# Designing a nanobody against bacterial phosphoribosyl-ATP pyrophosphohydrolase

Target sequence: MSRSLSEISELVARVSDIYAERNDIARDDDWYILKLQEELGELTAEHLKASGRGRLKGATQSIVQQAKEDEAADVLAMLLLFARQNGIDLDAALERKWFSHLPG

Starting nanobody, numbered sequentially along the chain: EVQLVESGGGLVQPGRSLTLSCAASGFTSDDDIMGWYRQAPGKQRELVAAITKYGTLYADSVKGRFTISRDNAKNSIYLQMNSLRPEDTALYYCARWRSFSRFGGEVVWGQGTQVTVSS

All structures and outcomes described here are computed predictions rather than laboratory measurements.

## The CDR2 and CDR3 loops

Round 1. The starting binder has no reliable modelled position on the target. What do mutations T56Q in CDR2 and G105L in CDR3 do?

Prediction: The variant is less likely to bind, by the model. It also lacks a reliable position, so no contacts explain the drop. The start remains the current lead.

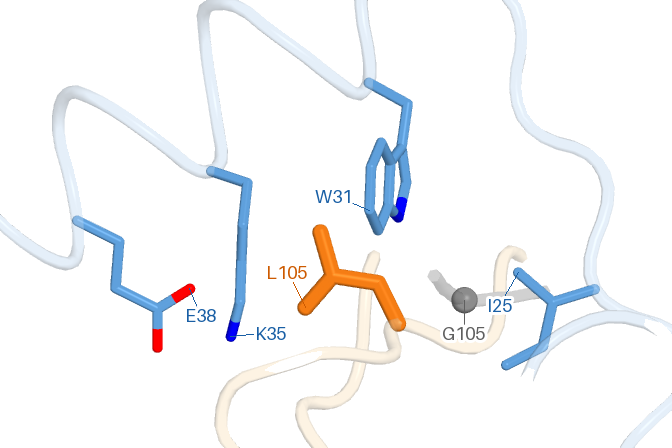
G105L near target I25, W31, K35 and E38, with the old residue gray, the new one orange and target residues blue. Here and below, any dashes link polar atoms that lie close in one sampled model; some don't hold up in repeat predictions, and the text doesn't count them.

Round 2. What if two CDR3 glycines, neither with dependable contacts, gain side chains through G104V and G105A?

Prediction: Predicted affinity is higher, and this becomes the current lead. V104 rests against target Y19, A20 and I25, and A105 against target W31. The pair probably covers nonpolar surface and stiffens the loop, though neither mutation can be credited alone.

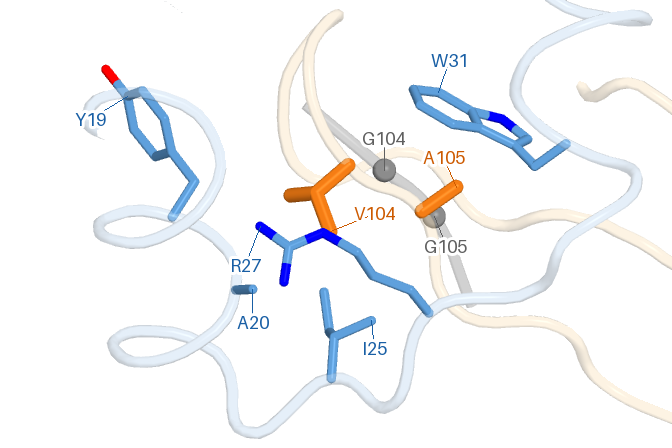
G104V and G105A beside target Y19, A20, I25 and W31.

Round 3. Binder W97 hydrogen-bonds to target D28 and lies against W31 and L34, while binder V107 touches D28. How do W97F and V107N fare in CDR3?

Prediction: Binding is far less likely, by the model, and both are discarded. The binder cannot be placed reliably. Phenylalanine's smaller ring and missing hydrogen-bond donor may contribute.

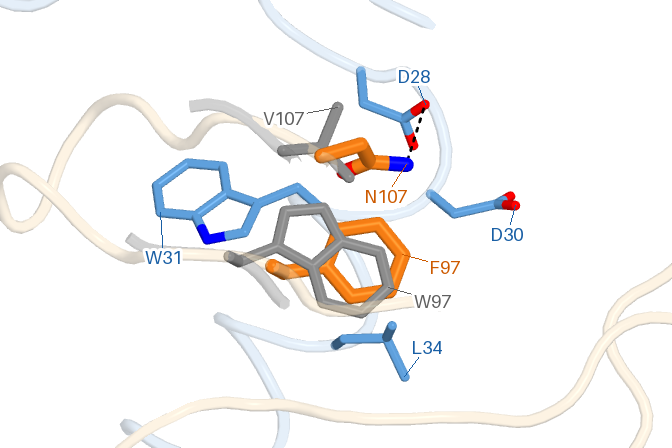
W97F and V107N near target D28, D30, W31 and L34.

Round 4. Binder L57 in CDR2 touches target L34 and Q37. F103 in CDR3 meets target V15, S16 and Y19, with a backbone hydrogen bond to S16. What follows from L57G and F103V?

Prediction: Predicted affinity is much lower, so the current lead stays. No trustworthy arrangement emerges, perhaps because both mutations remove nonpolar bulk.

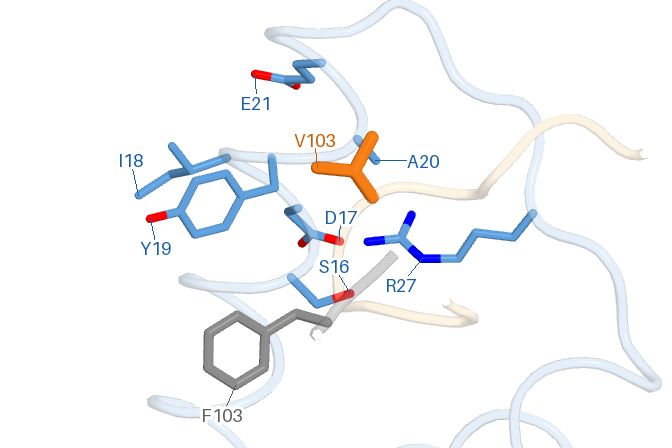
F103V laid onto the earlier design's pose, near target S16, Y19 and A20.

Round 5. Binder F103 and V104 together cover target V15, S16, Y19, A20 and I25. What about F103D with V104G?

Prediction: The model makes binding far less likely, and neither is kept. Placement becomes uncertain. Aspartate is costly to bury and glycine has no side chain, so both plausibly suit this largely nonpolar patch poorly.

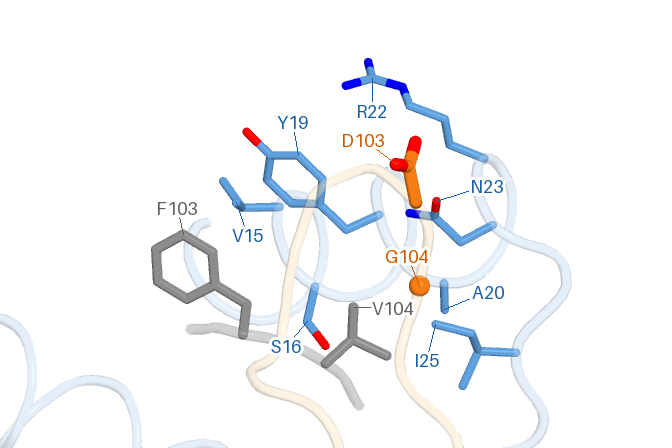
F103D and V104G laid onto the earlier design's pose, near target V15, Y19, A20 and I25.

## Around target E38 and Y19

Round 6. Binder D31 in CDR1 grazes target E38, and T52 in CDR2 hydrogen-bonds to target Q37. What do D31N and T52L change?

Prediction: Predicted affinity is about the same, and the current lead stays. N31 still grazes E38. L52 lies against Q37 and E38 without the hydrogen bond, while binder A50 and Y54 lose contact with target L34 and E38, respectively. Gains and losses may cancel.

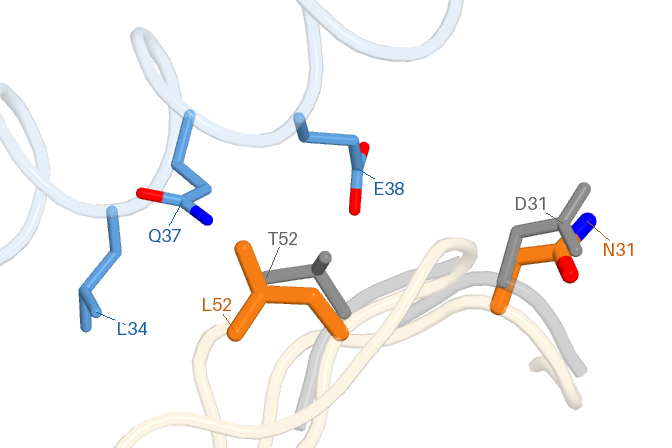
T52L and D31N near target L34, Q37 and E38.

Round 7. Binder W97 contacts target D28, W31 and L34, and binder V104 contacts target Y19, A20 and I25. How does W97R with V104A compare?

Prediction: This variant is far less likely to bind, by the model, and is dropped. Its position is unresolved. Arginine could in principle pair with D28, but losing the aromatic ring and shortening residue 104 may cost more.

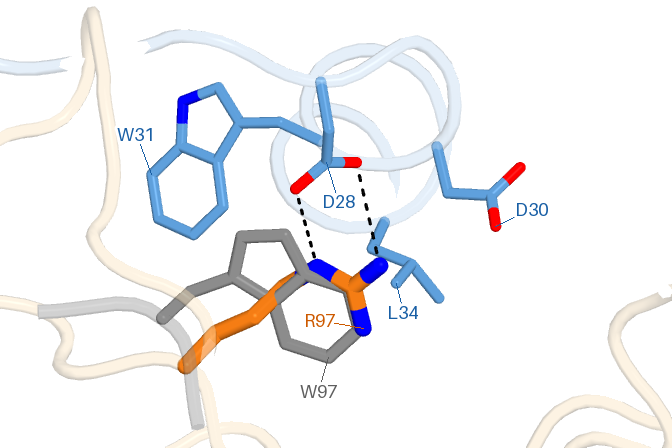
W97R near target D28, D30, W31 and L34.

Round 8. Binder Y54 in CDR2 lies along target E38, G41 and E42, hydrogen-bonding to E42. Binder V104 occupies the target's Y19 patch. What happens with Y54N and V104K?

Prediction: Predicted affinity is lower, and neither is retained. N54 touches G41 and hydrogen-bonds to the E38 backbone. K104 touches only target A20. Binder F100 loses target N23 and I25, and binder F103 trades Y19 for target M78 and L81. Lysine may unsettle the loop, although Y54N could also contribute.

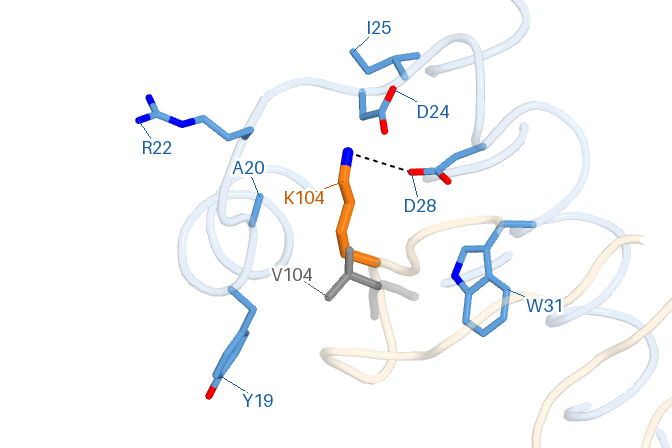
V104K near target Y19, A20, I25 and W31.

Round 9. Binder K53 in CDR2 forms a salt bridge with target E42, and S101 in CDR3 touches target Y19. What comes of K53S and S101K?

Prediction: Binding is more likely, by the model, and both join the current lead. S53 sits against target E38 and hydrogen-bonds to it, partly through the backbone. K101 keeps the Y19 contact, while binder Y54 loses its hydrogen bond to E42. A short polar residue may fit here better than lysine, but K101 could share the credit.

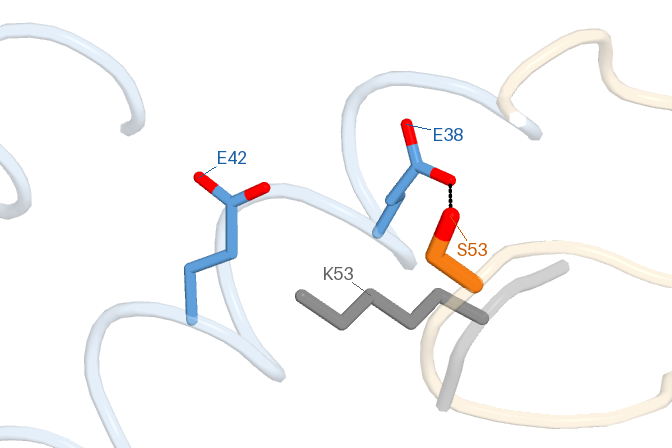
K53S beside target E38 and E42.

Round 10. Binder W97 meets target D28, W31 and L34, while binder F103 meets target V15, S16 and Y19. What if W97R and F103V are combined?

Prediction: Predicted affinity is far lower, leaving the current lead in place. There is no dependable pose to inspect, but removing two aromatic side chains probably strips away important packing.

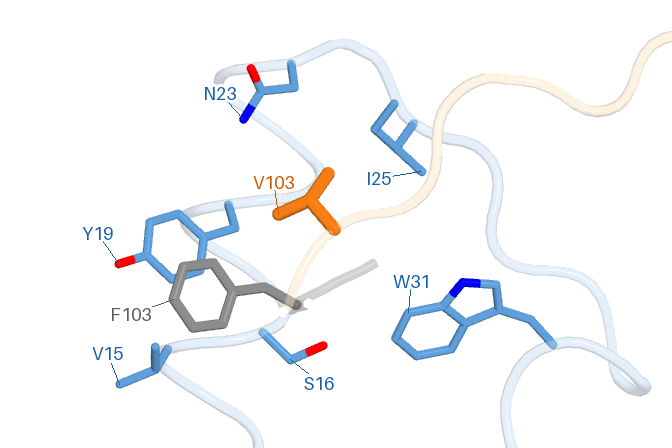
F103V near target V15, S16 and Y19.

Round 11. Binder Y54 touches target E38, G41 and E42, and F100 in CDR3 touches target N23 and I25. How do Y54F and F100I fare?

Prediction: The modelled likelihood of binding is essentially unchanged, and neither is adopted. F54 keeps G41 and E42, while I100 meets target Y19 and N23. The tyrosine hydroxyl seems dispensable here, and isoleucine may supply comparable packing.

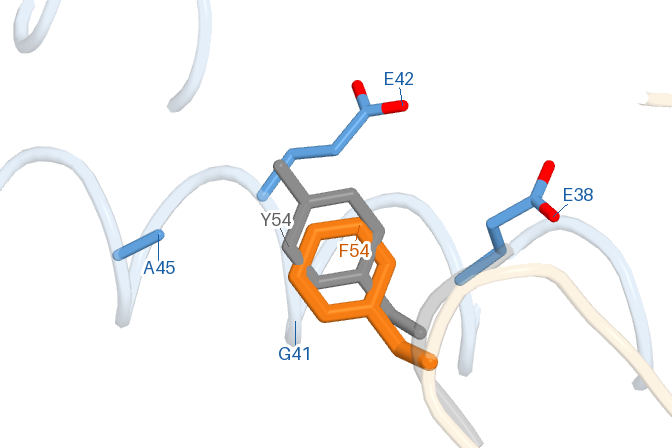
Y54F beside target E38, G41, E42 and A45.

## The target's charged face and the neighbouring W31 patch

Round 12. Binder I33 in CDR1 touches target L34, K35 and E38. R102 in CDR3 forms salt bridges with target E39, E42 and D74. What do I33V and R102H do?

Prediction: The variant has lower predicted affinity and is set aside. V33 retains only L34, and H102 hydrogen-bonds to E39 and D74 without salt bridges. Binder S53 loses E38, while binder D31 comes close to that like-charged residue. Any of these changes could contribute.

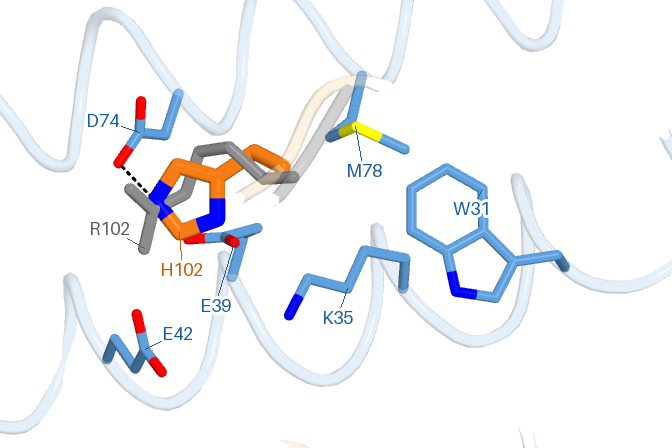
R102H among target K35, E39, E42 and D74.

Round 13. Binder S53 hydrogen-bonds to target E38, and binder V104 touches target Y19, A20, I25 and R27. What if S53K and V104G restore the starting residues?

Prediction: By the model, binding is far less likely, so both are rejected. K53 only brushes E38, binder T52 loses that residue, and G104 merely skims target I25, R27 and W31. An earlier lead tolerated K53, which suggests that losing valine matters considerably.

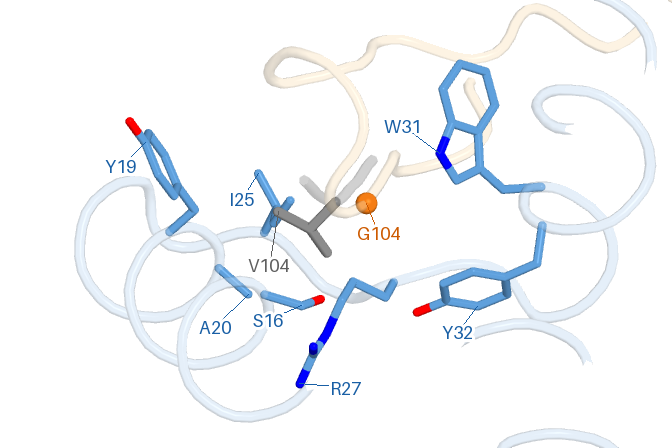
V104G near target Y19, A20, I25, R27 and W31.

Round 14. Binder T52 touches target E38, while binder R102 pairs with target E39, E42 and D74. What is the effect of T52N and R102N?

Prediction: Predicted affinity is higher, and both enter the current lead. N52 keeps E38 and hydrogen-bonds to target Q37 and the L34 backbone. N102 hydrogen-bonds to target K35, E39 and D74. Binder I33 and S53 lose contacts with E38, and acidic binder D32 approaches it. Amides both donate and accept hydrogen bonds, which may suit this mixed surface enough to outweigh those costs and the lost salt bridges.

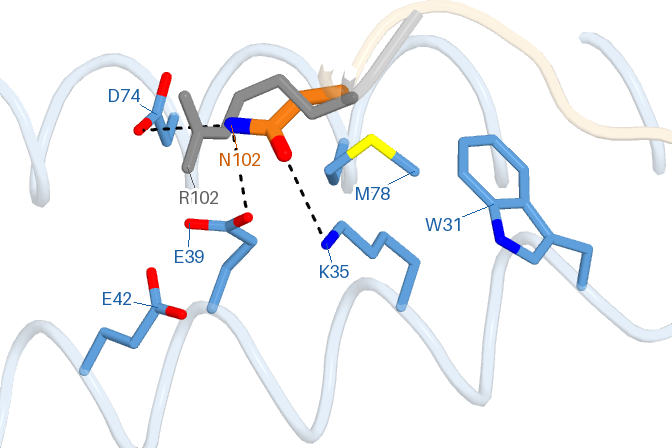
R102N among target K35, E39, E42 and D74.

Round 15. Binder S53 hydrogen-bonds to target E38, and binder A105 rests on target W31. How do S53R and A105R compare?

Prediction: Binding becomes far less likely, by the model, and the current lead stands. R53 forms salt bridges with target E38 and E42, but R105 leaves W31 and hardly reaches target I25. Binder S99 and V104 now meet W31, and binder F100 shifts from target N23 and I25 to Y19. Bulky R105 may rearrange CDR3 at a cost the salt bridges cannot repay.

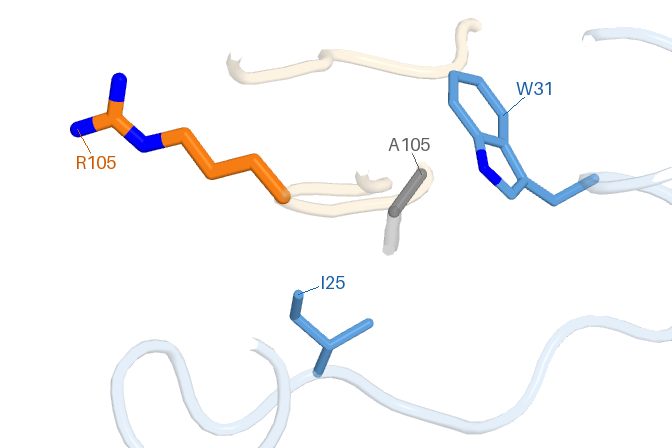
A105R beside target I25 and W31.

Round 16. Binder N102 hydrogen-bonds to target K35, E39 and D74, and binder F103 contacts target V15, S16 and Y19. What follows from N102D and F103W?

Prediction: Predicted affinity is much lower, and neither is kept. D102 gains a salt bridge with K35 but loses its hydrogen bonds to the acids and sits near negatively charged E39. W103 keeps similar contacts, while binder W97 loses packing against target D28. Charge repulsion is a plausible cause, though tryptophan's bulk may contribute.

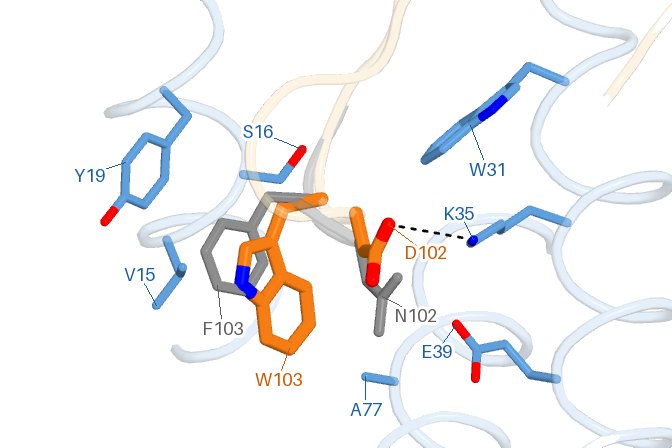
F103W and N102D near target V15, Y19, K35 and E39.

## The whole interface

The best design comes from round 14 and carries T52N, K53S, S101K, R102N, G104V and G105A. By the model it is far more likely to bind than the start, and its interface is predicted with moderate confidence.

Final sequence: EVQLVESGGGLVQPGRSLTLSCAASGFTSDDDIMGWYRQAPGKQRELVAAINSYGTLYADSVKGRFTISRDNAKNSIYLQMNSLRPEDTALYYCARWRSFKNFVAEVVWGQGTQVTVSS

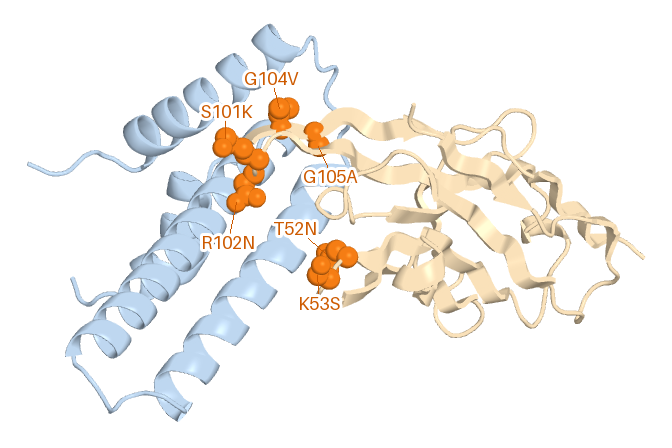
The final complex, with the target pale blue, the binder pale orange and side chains that differ from the start as orange spheres.

Because mutations come in pairs, preferences at single positions are inferences. The predictions favor a nonpolar CDR3 surface: W97 against target D28, W31 and L34, F103 against target V15 and Y19, V104 against target Y19, A20 and I25, and a small A105 against target W31.

On the charged face, they favor short, neutral hydrogen-bonding side chains: binder N52 by target Q37, binder S53 by target E38, and binder N102 among target K35, E39 and D74. Binder I33 adds packing against target L34 and K35, while binder positions 54 and 100 tolerate phenylalanine and isoleucine, respectively.

The predictions argue against replacing binder W97 or F103, shrinking or charging position 104, putting a large residue at 105, or placing an acid at 102. Extra salt bridges do not guarantee higher predicted affinity.